# Reading a minibinder's interface with a DUF2806 protein

The surface this minibinder covers, on a DUF2806 domain-containing protein from Mesorhizobium sp., is mostly helical, with adjoining loops. It mixes aliphatic and aromatic side chains with polar and charged ones.

The target sequence: MSGGGSLINLGELSKPATVLIEKVSDAVGGIAKPWQIKRVANAEAEAAKIKAIAQLEITDLEQRALARMVREEGIKQENIEAITAGAIPHLSADAKPEAIPSDWLAHFFEKSRIVSDGEMQMLWSKILAGEANTPNSFRKKTVELVSTIEKSDASLFTKLCSFVWMFVIRPETAIFYSKTTDFYFKQEISF

The starting binder, 65 residues with two helices: MSKKDSKSEILARMQPFLDALLDDGDDMRANAPDGQKAGMDPKIKRLKVKSQKDLERGVDEKVAQ

Here is the predicted structure of the unmutated complex.
Amino acid sequence: MSGGGSLINLGELSKPATVLIEKVSDAVGGIAKPWQIKRVANAEAEAAKIKAIAQLEITDLEQRALARMVREEGIKQENIEAITAGAIPHLSADAKPEAIPSDWLAHFFEKSRIVSDGEMQMLWSKILAGEANTPNSFRKKTVELVSTIEKSDASLFTKLCSFVWMFVIRPETAIFYSKTTDFYFKQEISF
Amino acid sequence: MSKKDSKSEILARMQPFLDALLDDGDDMRANAPDGQKAGMDPKIKRLKVKSQKDLERGVDEKVAQ
Repeated sequence: MSGGGSLINLGELSKPATVLIEKVSDAVGGIAKPWQIKRVANAEAEAAKIKAIAQLEITDLEQRALARMVREEGIKQENIEAITAGAIPHLSADAKPEAIPSDWLAHFFEKSRIVSDGEMQMLWSKILAGEANTPNSFRKKTVELVSTIEKSDASLFTKLCSFVWMFVIRPETAIFYSKTTDFYFKQEISF
Repeated sequence: MSKKDSKSEILARMQPFLDALLDDGDDMRANAPDGQKAGMDPKIKRLKVKSQKDLERGVDEKVAQ
């Protein structure tokens, strides 16, 4: 549905996307919907926060600790929302985000909420979408290991996921694969 | 990527990630509905044993995740 009707993208998230957002929100204590995320007039908002903290009747040390906490939690929140939004384009029509266990999501975001780099966020978004598309695709142990990945290897990890997925779901292609694939894998690895 | 790593160095660095993904595949296969489980078991275990050789050949036939 394009044409003149494209004025309305409100509520046009797929059902899987809506469910994923609700699942993530429940697991992490709330997120803004992707279409509601706005750039803020940062200078005024930042000045207001500094004034509010300075007016608290607490020690200078406590004021500094609180300011750091608010800033750090704000950055983590932005990252959670960015990773969730980035997963939505990768959801399949038959994704099952409702099947993702809440403890998996909590662990996933514990590792990914500190990732501010856009390219690395894209990796985490794809993992989230992959788990939603096919539940039990990634164990919590794998999520923890991925948190150690270097940025230069991120795209290679994505290719490994596709490689392994092919063997898990369509094992008959493994025989055909070994005859034709040597050239492609070497190209994809050697950047 | 200013420096060109050898394929052997890249494969060694990625081995833990491949092993983890293969273990995920084993776990998913163990929990799969019966219809999907029938075709997976022997090939996944063989792939895990030969992962270094398969990684050296490598392929990405599908943009998935």

Every structure and every effect on binding here is a computational prediction, not a measurement. Each step alters the best design so far. Residues numbered up to 65 are the binder's, and those above 130 are the target's.

## Step 1: p.Asp24Pro and p.Asp60Asn

Q: Binder Asp24, in helix 1, touches target Phe138, hydrogen-bonds to Thr142 and the Arg139 backbone, and forms a salt bridge with Arg139. Asp60, in helix 2, has no steady contact. What do p.Asp24Pro and p.Asp60Asn do to binding?

A: They are predicted to impair it, and the binder cannot be placed reliably. Proline removes the carboxylate and probably strains the helix, though neither change is tested alone.

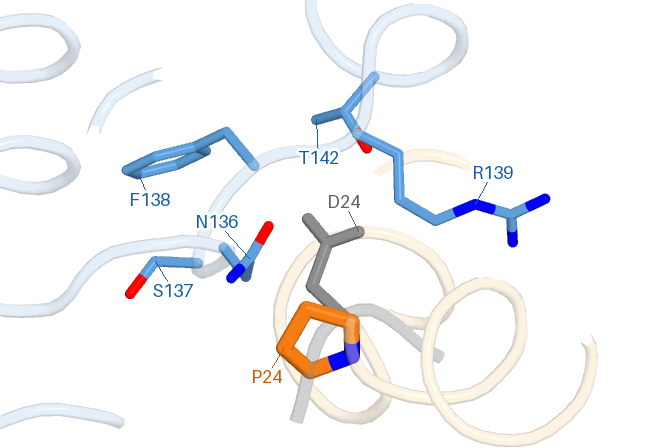
p.Asp24Pro near Phe138, Arg139 and Thr142, with the old side chain gray, the new one orange and target residues blue. In every panel, a dashed line is a polar contact in that particular model; the description keeps to bonds found in a majority of the models.

## Step 2: p.Leu21Tyr and p.Leu22Val

Q: In helix 1, Leu21 nestles among target Phe138, Phe157, Leu160, Cys161 and Val164, while Leu22 meets Val164. Do p.Leu21Tyr and p.Leu22Val make a poorer binder?

A: Yes, a poorer one is predicted, with no dependable binding arrangement. Tyrosine may be too large or polar here, and valine, which suits helices less well, could contribute.

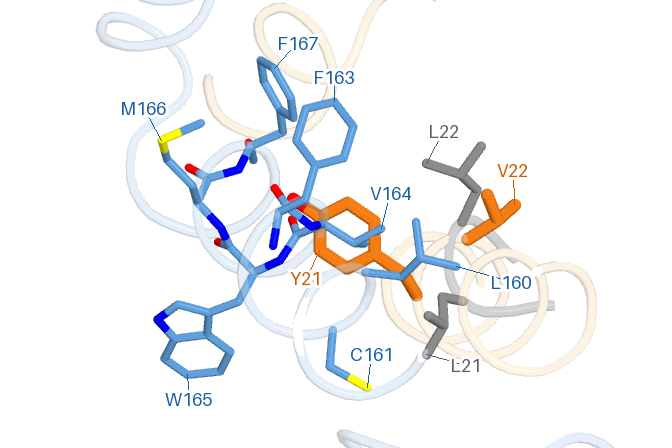
p.Leu21Tyr and p.Leu22Val, overlaid on the earlier pose, near target Leu160, Cys161 and Val164.

## Step 3: p.Leu55Ser

Q: Leu55, in helix 2, rests against target Leu160 and Phe185. Is p.Leu55Ser enhancing, neutral or detrimental for affinity?

A: Neutral, as computed, so it is not kept. Serine holds no steady contact, the binder shifts, and its Leu47 leaves Phe167. These contacts apparently contribute little in this design.

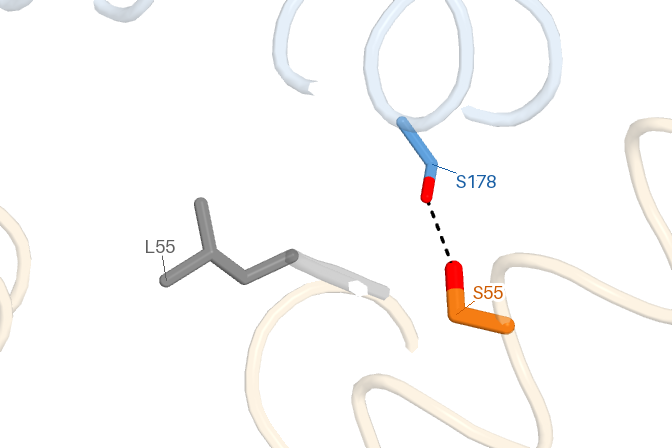
p.Leu55Ser near target Ser178, with the old binder overlaid on the new pose.

## Step 4: p.Ala20Met

Q: Ala20, in helix 1, just grazes target Arg139, Thr142 and Leu145. How does p.Ala20Met stack up against the best design so far?

A: Behind it in predicted binding. The binder's placement becomes uncertain, perhaps because there is room here only for a small side chain.

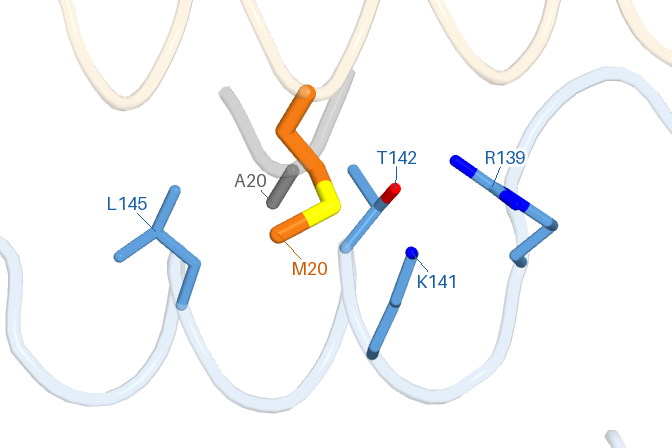
p.Ala20Met near target Arg139, Thr142 and Leu145.

## Step 5: p.Phe17Gly and p.Glu56Ala

Q: Phe17, in helix 1, lies against target Leu145, Ile149 and Phe157. Glu56, in helix 2, has no lasting partner. Tighter or looser after p.Phe17Gly and p.Glu56Ala?

A: Looser, by prediction, and no trustworthy pose emerges. Trading an aromatic ring for helix-weakening glycine is a plausible cause, but the two changes cannot be separated.

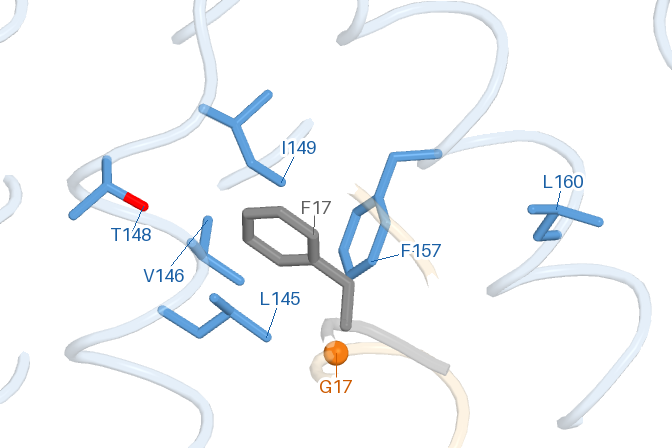
p.Phe17Gly near target Leu145, Ile149 and Phe157.

## Step 6: p.Leu21Gln and p.Lys43Met

Q: Leu21 occupies the hydrophobic patch around target Phe157, and Lys43, in helix 2, brushes Ile175. What happens to binding with p.Leu21Gln and p.Lys43Met?

A: It is expected to weaken, and the complex is too uncertain to read. Burying a polar amide is probably costly, although p.Lys43Met may share responsibility.

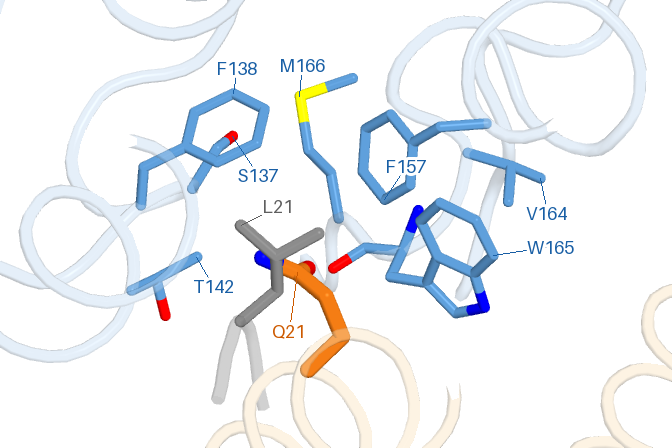
p.Leu21Gln near target Phe138, Phe157 and Val164.

## Step 7: p.Gln65Arg

Q: Gln65, in the binder's tail, keeps no regular contact with the target. Is the p.Gln65Arg variant a poorer binder?

A: No, it is modelled as equivalent and is set aside. The pose moves, but arginine finds no steady partner either.

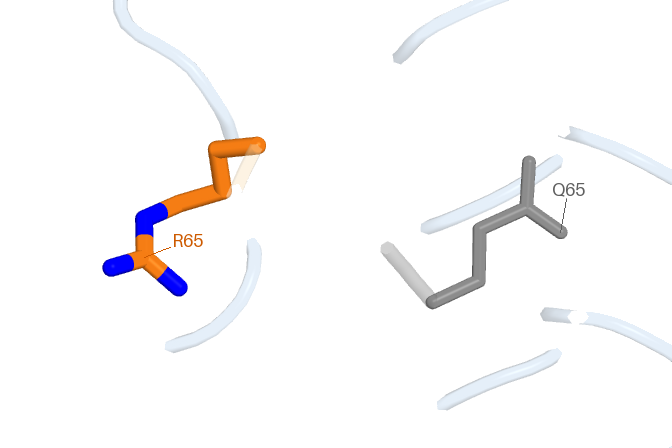
p.Gln65Arg, with the old binder overlaid on the new pose and no target residue near enough to draw.

## Step 8: p.Leu18Glu

Q: Leu18, in helix 1, touches target Leu160. How would you classify p.Leu18Glu: enhancing, neutral or detrimental?

A: Neutral for predicted affinity, so the starting design stays. Glutamate still reaches Leu160 in a shifted pose, perhaps using its methylenes while its charge faces water.

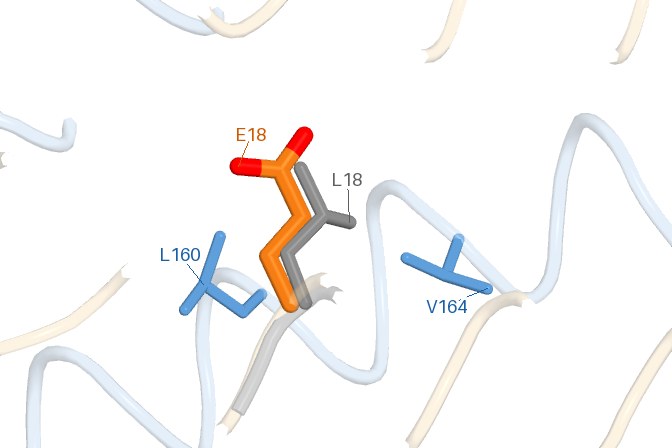
p.Leu18Glu near target Leu160 and Val164.

## Step 9: p.Gly58Leu

Q: Gly58, in helix 2, scarcely reaches target Phe163. How does p.Gly58Leu compare with the best design so far?

A: Far ahead in predicted binding, and it is carried forward. Leucine meets Lys159, Leu160 and Phe163, and the binder resettles. Its Lys62 touches Leu156 and hydrogen-bonds to the Ser152 backbone, and Phe17 gains Val146, while Arg13 loses its packing against Asp153 and Met14 leaves Leu160. Leucine probably fills a gap and steadies the helix.

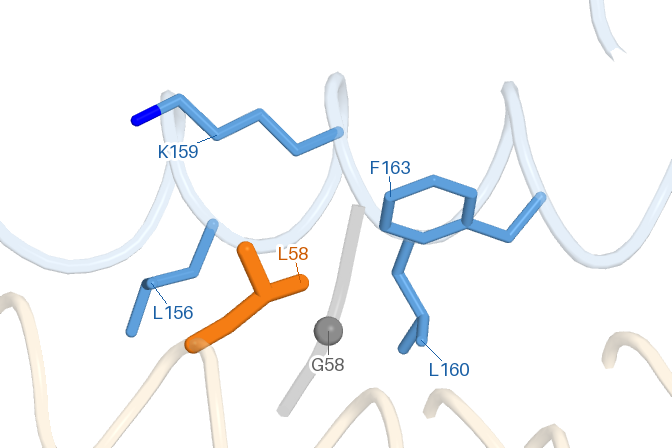
p.Gly58Leu near target Lys159, Leu160 and Phe163, with the old binder overlaid on the new pose.

## Step 10: p.Lys50Ala

Q: Lys50, in helix 2, has no consistent target contact. Tighter or looser after p.Lys50Ala?

A: Neither, really, in the prediction, so lysine stays. Ala50 and binder Ser51 both come against Phe163, apparently to little effect.

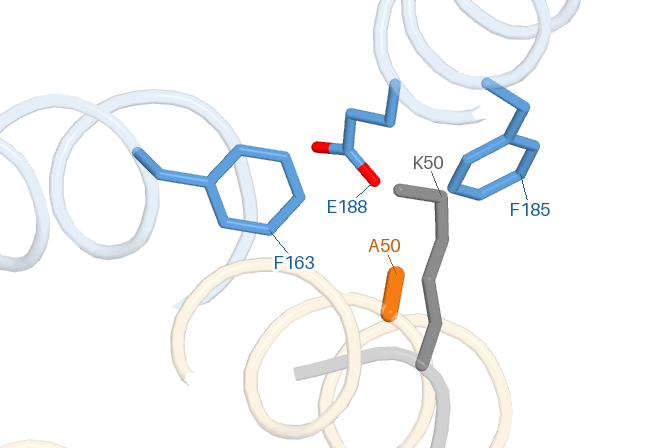
p.Lys50Ala near target Phe163, Phe185 and Glu188.

## Step 11: p.Arg46Glu

Q: Arg46, also in helix 2, lacks a steady target partner. What does p.Arg46Glu do to binding?

A: It leaves computed binding about unchanged and is not kept. Glutamate also lacks a partner, which may explain why the charge reversal is tolerated. Elsewhere, Leu21 loses touch with Val164.

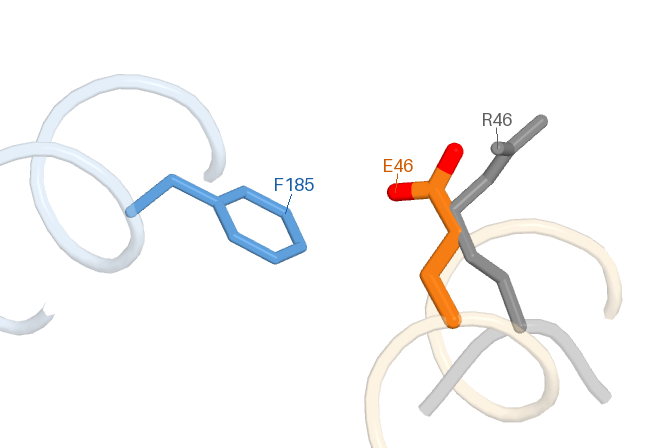
p.Arg46Glu near target Phe185.

## Step 12: p.Met40Ile and p.Asp54Glu

Q: In helix 2, Met40 now makes no stable contact, while Asp54 leans on target Phe163. Do p.Met40Ile and p.Asp54Glu give a poorer binder?

A: No, a better one is predicted, and both are kept. Ile40 has no steady contact, and Glu54 stays on Phe163. Binder Glu61 gains a salt bridge with Lys159, Leu47 reaches Val168 and Leu58 reaches Leu156, while Leu21 leaves Val164. Helix 2 may sit better, but neither change can be credited alone.

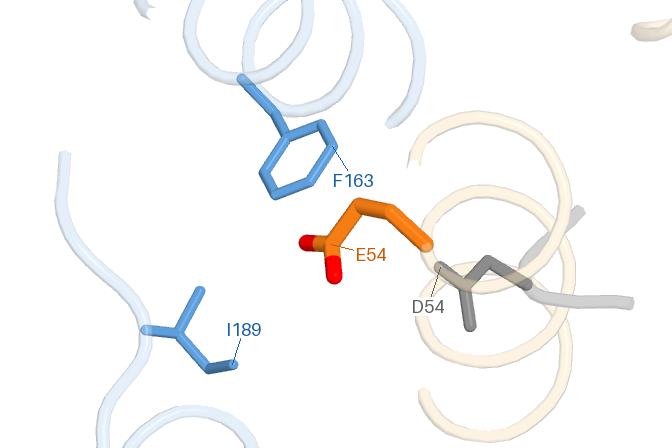
p.Asp54Glu near target Phe163 and Ile189.

## Step 13: p.Met14Trp

Q: Met14, in helix 1, fits against target Asp153, Leu156 and Phe157. Is p.Met14Trp enhancing, neutral or detrimental?

A: Strongly detrimental to predicted affinity. Tryptophan keeps those neighbours and Leu21 regains Val164, but Phe17 loses Val146 and Asp24 no longer packs against Thr142. The rigid ring may crowd the site, though these contacts hardly explain so large a drop.

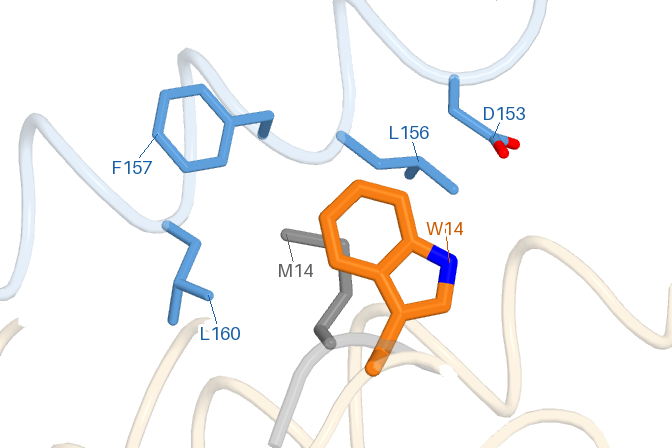
p.Met14Trp near target Asp153, Leu156 and Phe157.

## Step 14: p.Leu21Glu

Q: Leu21 currently contacts target Phe157, Leu160 and Cys161. Where does p.Leu21Glu stand against the best design so far?

A: Far behind in modelled binding. Glutamate touches Phe138 and Cys161 but loses Phe157 and Leu160, and binder Glu61 loses its bridge to Lys159. This patch probably disfavors polar groups, which also fits the tyrosine and glutamine variants.

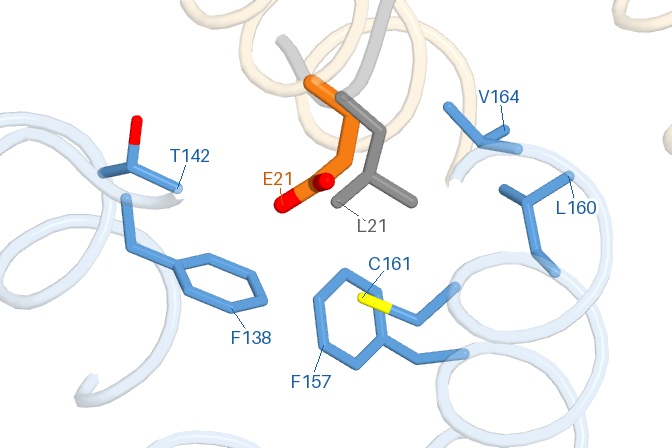
p.Leu21Glu near target Phe138, Phe157, Leu160 and Cys161.

## Step 15: p.Gly25Val

Q: Gly25, in helix 1, only skims target Val168. Tighter or looser after p.Gly25Val?

A: Tighter, as predicted, and the change is kept. Valine meets Phe176, binder Met28 settles against Trp165 and Val168, and Asp23 forms a salt bridge with Arg139. Phe17 loses Val146, and Val168 loses both Leu47 and a backbone hydrogen bond from Arg29. The added nonpolar packing probably outweighs these losses.

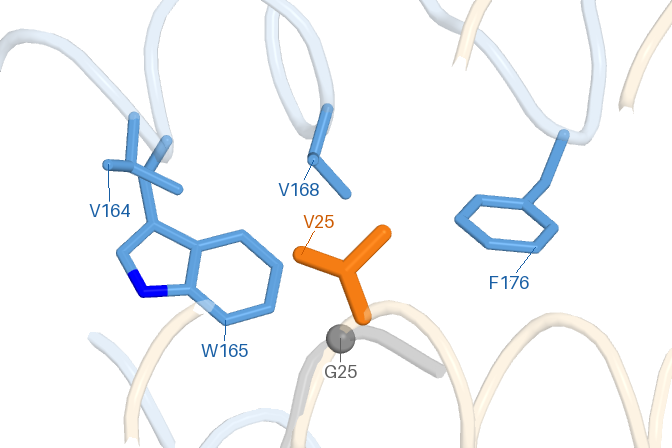
p.Gly25Val near target Trp165, Val168 and Phe176, with the old binder overlaid on the new pose.

## Step 16: p.Asp27Glu and p.Lys50Ala

Q: Asp27, in helix 1, touches target Arg139, and Lys50 now lies against Phe163. What do p.Asp27Glu and p.Lys50Ala do to binding?

A: They leave predicted binding much as it is, and neither is kept. Glu27 has no steady contact, while Ala50 retains Phe163. The contact from position 27 seems dispensable.

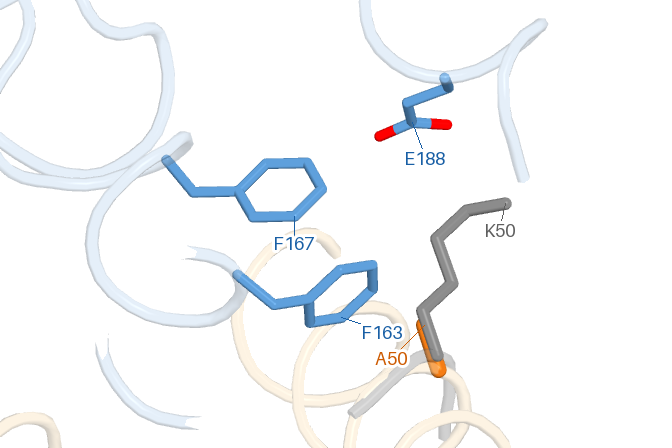
p.Lys50Ala near target Phe163, Phe167 and Glu188.

## The resulting design

The best design overall carries p.Gly25Val, p.Met40Ile, p.Asp54Glu and p.Gly58Leu, and its predicted binding is far better than the start's. Its interface is modelled with confidence, with Ile40 now against target Ile175 and Phe176.

Its sequence: MSKKDSKSEILARMQPFLDALLDDVDDMRANAPDGQKAGIDPKIKRLKVKSQKELERLVDEKVAQ

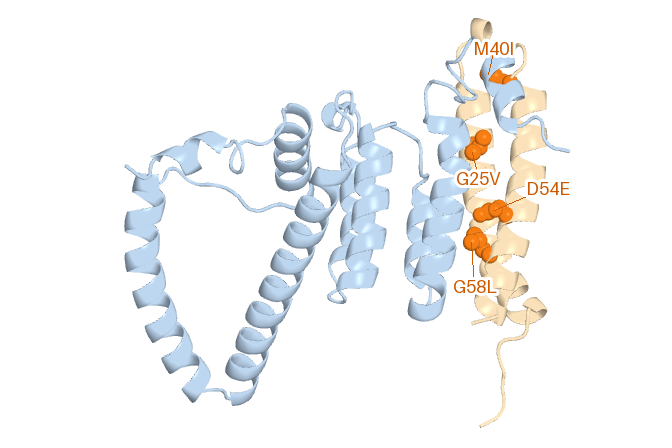
The whole final complex, with the target pale blue, the binder pale orange and side chains that differ from the start as orange spheres.

## What this target wants from a binder

The predictions favor a nonpolar face on helix 1, gathered around target Phe157: flexible methionine at 14, leucine at 21 and probably an aromatic ring at 17. Aspartate at 24 appears to anchor the polar edge at Arg139 and Thr142, though the evidence for 17 and 24 comes from paired changes.

They also favor aliphatic side chains in place of the glycines facing the target: above all leucine at 58, against Leu156, Lys159 and Leu160, and then valine at 25, against Phe176. Ile40 and Glu54 are favored as a pair. Positions 18, 27, 46, 50, 55 and 65 tolerate the changes tried.

The predictions argue against polar or charged groups at 21, extra bulk at 14 or 20 and, less certainly, glycine at 17 or proline at 24.